How does a small helical protein grip a surface made mostly of loops, where acids, bases and hydroxyl groups lie among a few greasy side chains? Each polar group it covers gives up water and needs a partner in return. That is the problem posed by this site on the dUTP diphosphatase of Mageeibacillus indolicus.

The target sequence is: MHELKVAIELCRPTAIKPRYMHIGDAGMDLYAADDVILKPGESKVVPLGFKMALPIGYEMQIRARSGLSLKTRLRLPNGLGTIDAGYRGEVGVIMYNASPDNSAGESEILTLTEQNNRAGTYLIHRGERIAQAVIAPIIHVEWEDAESVCNIGEDRGGGLGHSGV

The starting design is an 81-residue minibinder: GRVEALRKSFRFILNVLKILKNPEKIRKIAKEAVRNEREGISLNPEVSEEEKKELEEVIEEFLKEVEEIVEKAKERRRRAQ

Here is the predicted structure of the unmutated complex.
Amino acid sequence: MHELKVAIELCRPTAIKPRYMHIGDAGMDLYAADDVILKPGESKVVPLGFKMALPIGYEMQIRARSGLSLKTRLRLPNGLGTIDAGYRGEVGVIMYNASPDNSAGESEILTLTEQNNRAGTYLIHRGERIAQAVIAPIIHVEWEDAESVCNIGEDRGGGLGHSGV
Amino acid sequence: GRVEALRKSFRFILNVLKILKNPEKIRKIAKEAVRNEREGISLNPEVSEEEKKELEEVIEEFLKEVEEIVEKAKERRRRAQ
Repeated sequence: MHELKVAIELCRPTAIKPRYMHIGDAGMDLYAADDVILKPGESKVVPLGFKMALPIGYEMQIRARSGLSLKTRLRLPNGLGTIDAGYRGEVGVIMYNASPDNSAGESEILTLTEQNNRAGTYLIHRGERIAQAVIAPIIHVEWEDAESVCNIGEDRGGGLGHSGV
Repeated sequence: GRVEALRKSFRFILNVLKILKNPEKIRKIAKEAVRNEREGISLNPEVSEEEKKELEEVIEEFLKEVEEIVEKAKERRRRAQ
């Protein structure tokens, strides 16, 4: 297993360093560094309380936790967060509350212990695991122009260009 | 520092708890917050033993305030019945 040294700066008094839970985990846990309320339909950046200096050639991907995606209305509306090697600001997670706008308002305050995907306002406590991060190497393409690609390598045909329809 | 940040977080949470009507829900949310804080303290090697004591005092103050909120919610529920 390859290890990459990455400088990290904790910038909030309650920040928790991202950590791998098990040998062989691809992702490390990301911890909220602040309390956040998300009303139905809201998106907010949840701060993680750290900055880092990724080496050139690597990115950090911020990914959803499957348990939260299954058991709560919380989503990452951007799908994946991409943190480039040049970024030196505080790392955060964009979190979206997918509850319908007409949900039961303030009387239904839910937390990340929710098990039944209930709609309502969600309270994220600081210190909770809200996402995961994967460090990945990147490859930059160098395009080579071609008049046709069908005679280069294997043409599998039947691509997914239907909606490019 | 950490102690002042914890007081600020608990102030935020207490304001949320004050608008809730269900005493059992109020307690549940408060216990979750305290568990998260204690876990965060245990994971941070930079927290001195003296600071841990100060943080636990803040937690105990918070729990006392939570019980006041719970009792008011119980009184309101009894009067509404």

Nothing here is measured in a lab: a model predicts the structures and judges each edit's effect. Each design is compared with the parent, the best design so far, and only an edit that improves on it is carried forward.

The first edit, L6F, enlarges a leucine on the binder's first helix that rests against target Arg126. The design ranks about level with the parent. The phenylalanine also reaches target Thr14, but the added contact brings no evident benefit.

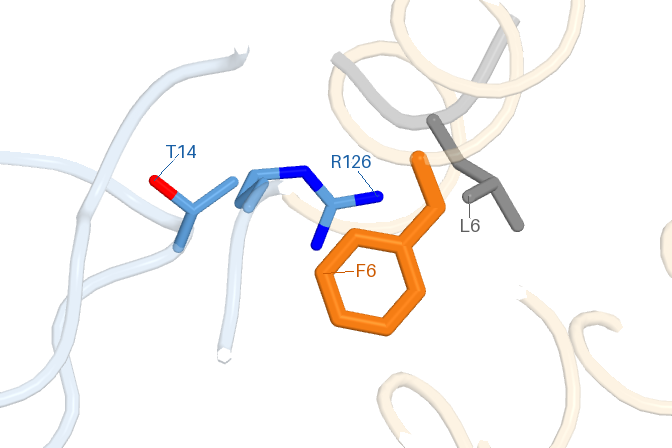
L6F beside target Thr14 and Arg126, with the old side chain in gray, the new one in orange and target residues in blue. Throughout, dashed lines are the polar contacts of just the one model drawn; the description keeps to bonds found in a majority of the models.

On the binder's second helix, Glu32 lies against target Thr111 and Thr113 and hydrogen-bonds to both. E32K reverses its charge, and the calculation disfavors it. Lysine still touches Thr113 but makes neither bond, probably because it cannot accept hydrogen bonds as a carboxylate does.

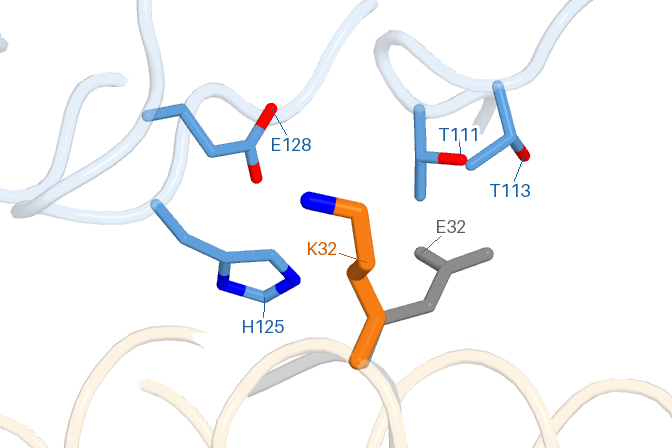
E32K with target Thr111, Thr113, His125 and Glu128.

F12H replaces a first-helix phenylalanine that covers target Asp35 and Ile37. This design ranks far lower. Histidine only grazes those residues, suggesting that a smaller, polar ring is a poor substitute for a broad nonpolar face.

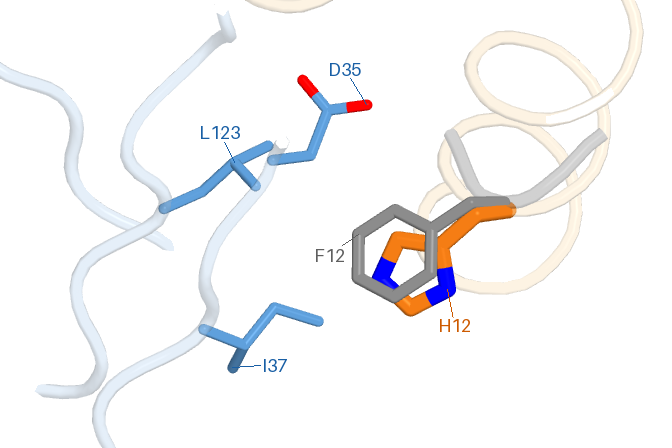
F12H with target Asp35, Ile37 and Leu123.

E32S puts a serine in place of the glutamate that bridges the two target threonines. The calculation strongly disfavors it. Only faint contact with target Thr113 remains: serine can form hydrogen bonds, but it seems too short to make them here.

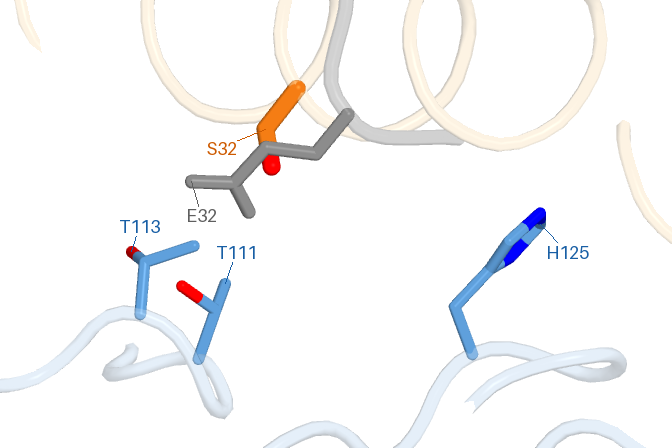
E32S near target Thr111, Thr113 and His125.

Ser9, on the binder's first helix, hydrogen-bonds to target Asp35 and sits against Arg126. With S9W, the design ranks far worse. The model finds no reliable placement for the binder, so its new contacts are unknown. A bulky indole plausibly cannot fit where the small hydroxyl does.

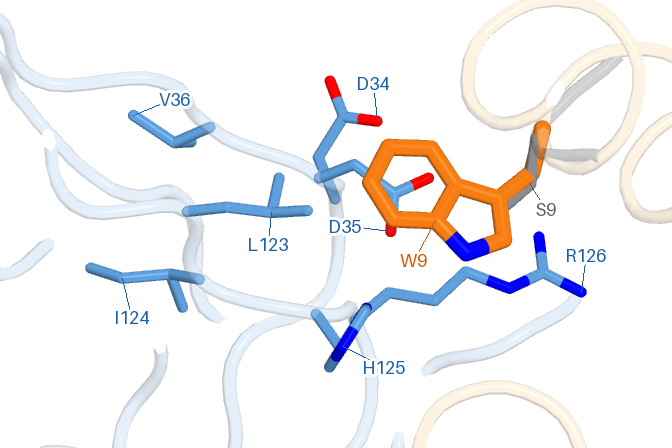
S9W laid onto the parent's pose, among target residues including Asp35, His125 and Arg126.

E32L swaps the threonine-bonding glutamate for a nonpolar side chain of similar bulk. It ranks lower. Leucine keeps contact with target Thr111 and Thr113 but bonds to neither, which suggests that filling the space is not enough.

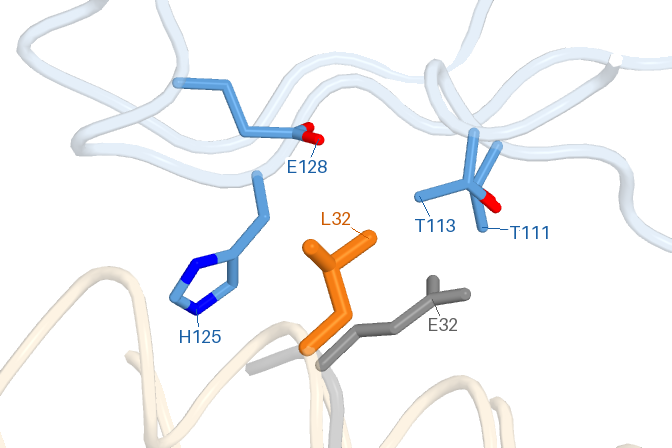
E32L with target Thr111, Thr113, His125 and Glu128.

F12N exchanges the ring over target Asp35 and Ile37 for a small amide, and the design ranks worse. Asparagine makes no lasting contact with the target, so lost packing is the likely cost.

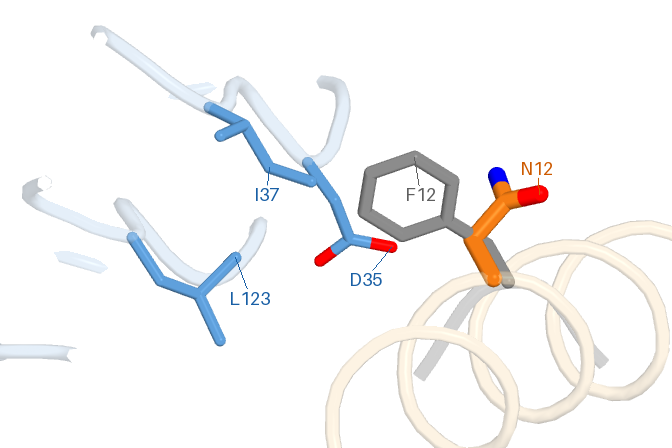
F12N beside target Asp35, Ile37 and Leu123.

N44I changes an asparagine in a binder loop that has no consistent contact with the target. The calculation favors it. The isoleucine merely brushes target Ala15, but its binder neighbor Leu43 now settles against target Ile16. The benefit may therefore be indirect, arising from how the loop sits. N44I joins the parent.

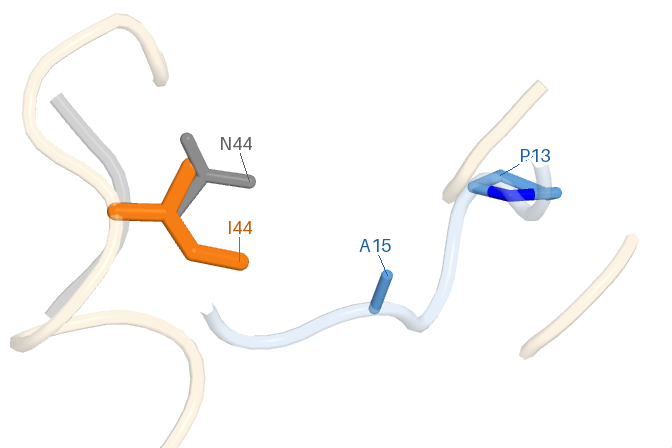
N44I near target Pro13 and Ala15.

E32D keeps the charge that faces target Thr111 and Thr113 while shortening the side chain by one carbon. The design ranks below the new parent. Aspartate hardly reaches either threonine, and a new bond from binder Asn36 to the backbone of target Arg126 does not make up the difference. Reach appears to matter as well as charge.

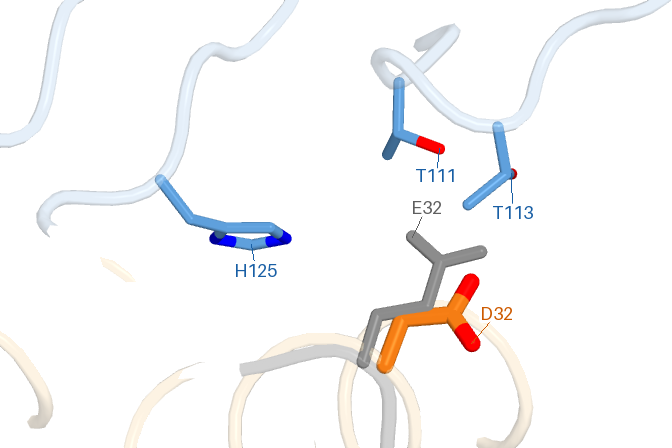
E32D with target Thr111, Thr113 and His125.

F12V puts a smaller hydrophobic side chain where phenylalanine meets target Asp35 and Ile37. It is disfavored by the calculation. Valine skims Asp35 and loses Ile37, so being nonpolar is apparently insufficient without the size.

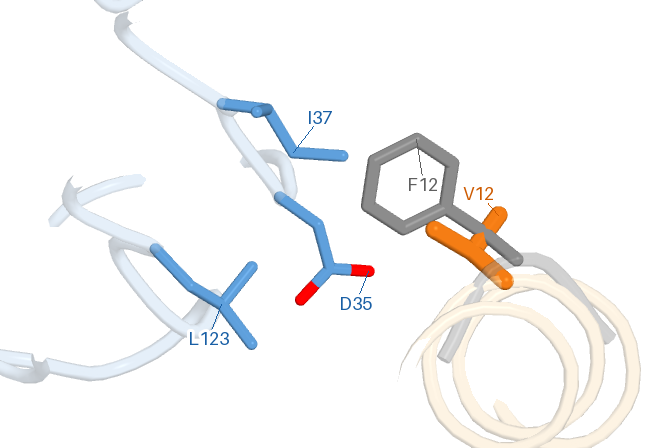
F12V near target Asp35, Ile37 and Leu123.

Glu37, on the binder's second helix, leans on target Arg126 and forms a salt bridge with it. E37R flips that charge, and the ranking is essentially unchanged. Arginine pairs with target Asp35 but stays against the positive Arg126, so attraction and repulsion may roughly cancel. The parent keeps its glutamate.

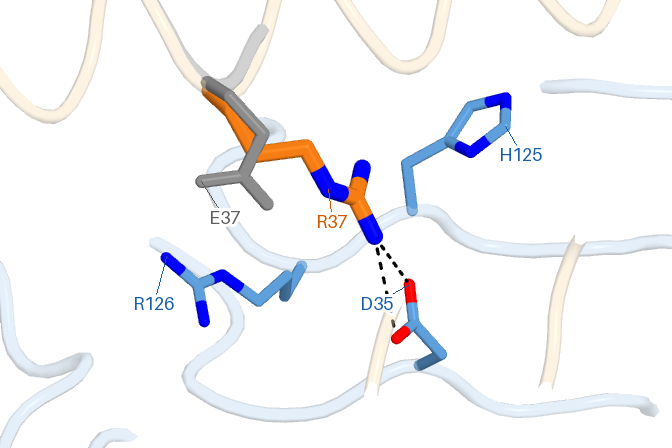
E37R with target Asp35, His125 and Arg126.

E32Y brings an aromatic ring to the position that bonds with both target threonines. This design ranks worse. Tyrosine touches target Thr111, Thr113, His125 and Glu128 and hydrogen-bonds to the last. Yet the threonine bonds vanish, including one from binder Lys28 to target Thr113, and broader contact seems unable to replace them.

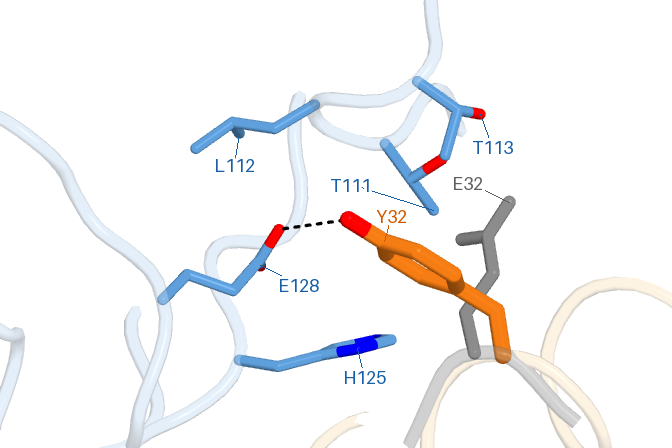
E32Y among target Thr111, Leu112, Thr113, His125 and Glu128.

E32L returns, again removing the carboxylate held by the target threonines, now in the parent carrying N44I. It ranks far lower. The binder is modelled in a different pose, with the leucine against target Asp35 and Ile37. That shift hints that the glutamate helps hold the second helix in register.

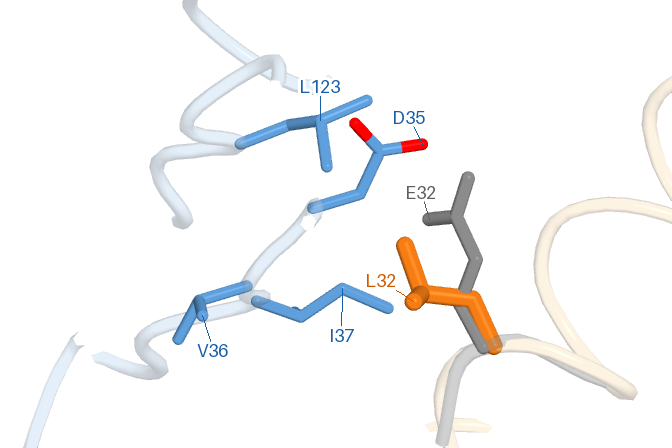
E32L with the old binder laid onto the new pose, near target Asp35, Val36, Ile37 and Leu123.

N36I replaces a second-helix asparagine that touches target Glu128. The design ranks higher. Isoleucine spreads across target His125, Gly127 and Glu128. Even polar residues offer ring faces, backbone and methylene groups to pack against, which probably explains why a hydrophobic side chain suits this loop. The parent now carries N36I and N44I.

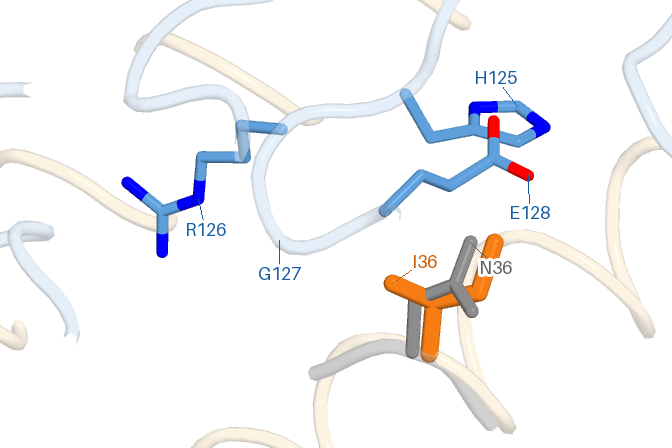
N36I beside target His125, Arg126, Gly127 and Glu128.

At the start of the binder's first helix, Arg2 makes only glancing contact with target Pro13 and Arg126. R2M leaves the ranking about where it is. Methionine rests on target Thr14, while contacts elsewhere are both gained and lost, perhaps offsetting one another. The arginine stays.

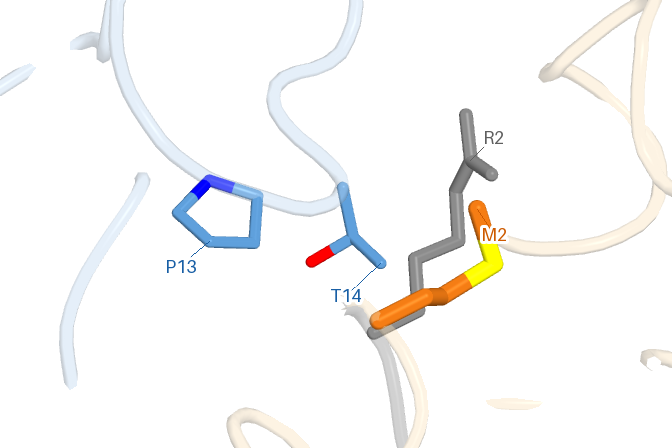
R2M with target Pro13 and Thr14.

E37R is tried again, giving up the salt bridge to target Arg126 in a parent that now has Ile36. Here the calculation favors it. Arginine pairs with target Asp35 and hydrogen-bonds to His125 without crowding Arg126, and binder Glu32 gains a bond to the same histidine. The two parents differ only by N36I, so the neighboring isoleucine likely helps the arginine find this arrangement. E37R is kept.

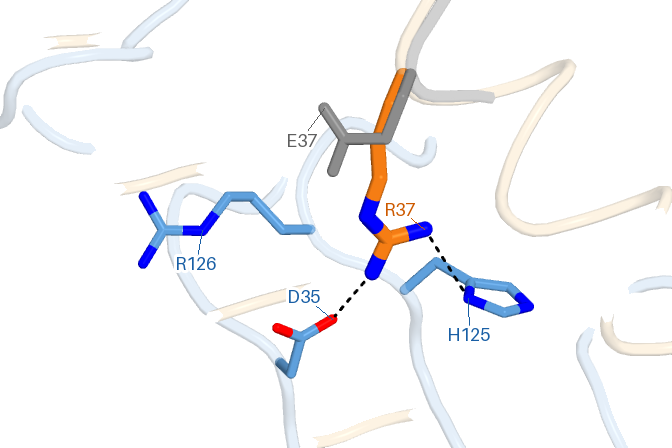
E37R beside target Asp35, His125 and Arg126.

S9D places a carboxylate where serine hydrogen-bonds to target Asp35. The design ranks much worse. Aspartate gains a salt bridge with target Arg126, but it loses the hydrogen bond and sits close to target Asp34 and Asp35. Repulsion among three acids probably outweighs the new pairing.

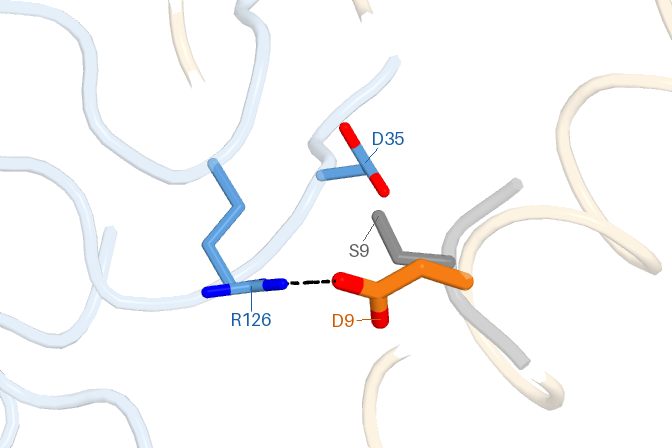
S9D with target Asp35 and Arg126.

I36R puts a positive charge in place of the isoleucine lying across target His125, Gly127 and Glu128. It is heavily disfavored by the calculation. Arginine forms a salt bridge with Glu128 but loses Gly127, binder Arg37 ends up against target Arg126, and the first helix loses contact with target Pro13 and Thr14. The ion pair seems to come at the expense of the wider fit.

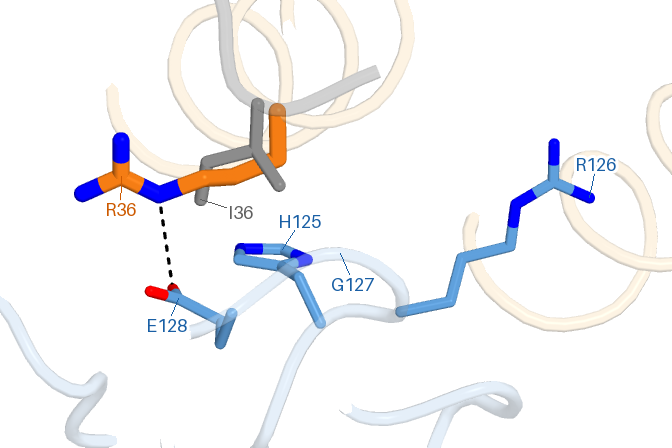
I36R near target His125, Arg126, Gly127 and Glu128.

The best design combines N36I, E37R and N44I. It ranks far above the start, and its interface is predicted with confidence.

Its sequence is: GRVEALRKSFRFILNVLKILKNPEKIRKIAKEAVRIRREGISLIPEVSEEEKKELEEVIEEFLKEVEEIVEKAKERRRRAQ

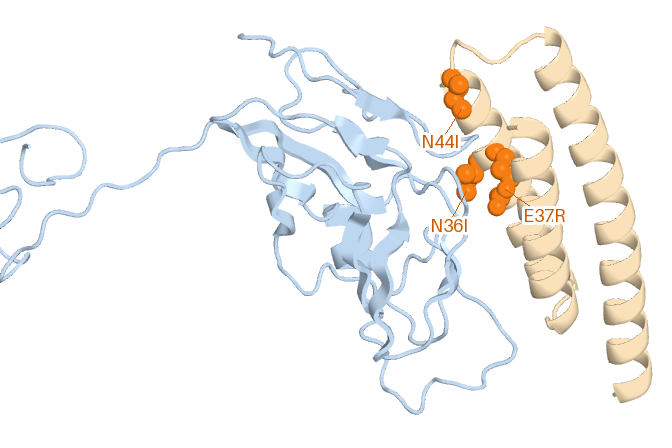
The final complex, with the target in pale blue, the binder in pale orange and the side chains changed by N36I, E37R and N44I as orange spheres.

For this target, the predictions favor a few precisely placed polar groups with nonpolar packing around them. Binder position 32 wants glutamate, whose carboxylate reaches target Thr111, Thr113 and His125. Position 9 wants a small hydrogen-bond donor, serine, for target Asp35, and position 12 a large nonpolar ring over target Asp35 and Ile37.

Isoleucine is favored at binder position 36, against the target loop from His125 to Glu128. It is also favored at position 44, which in the final model lies on target Thr14 and Ile16, next to binder Leu43. With binder Ile36 in place, arginine at position 37 adds links to target Asp35 and His125. Binder positions 2 and 6 look more tolerant, on the evidence of one edit each.

The predictions argue against shortening or removing the carboxylate at binder position 32, shrinking the side chain at 12, putting bulk or negative charge at 9, and placing arginine at 36. They also give little reason to chase a new salt bridge that disturbs nearby packing or brings like charges together.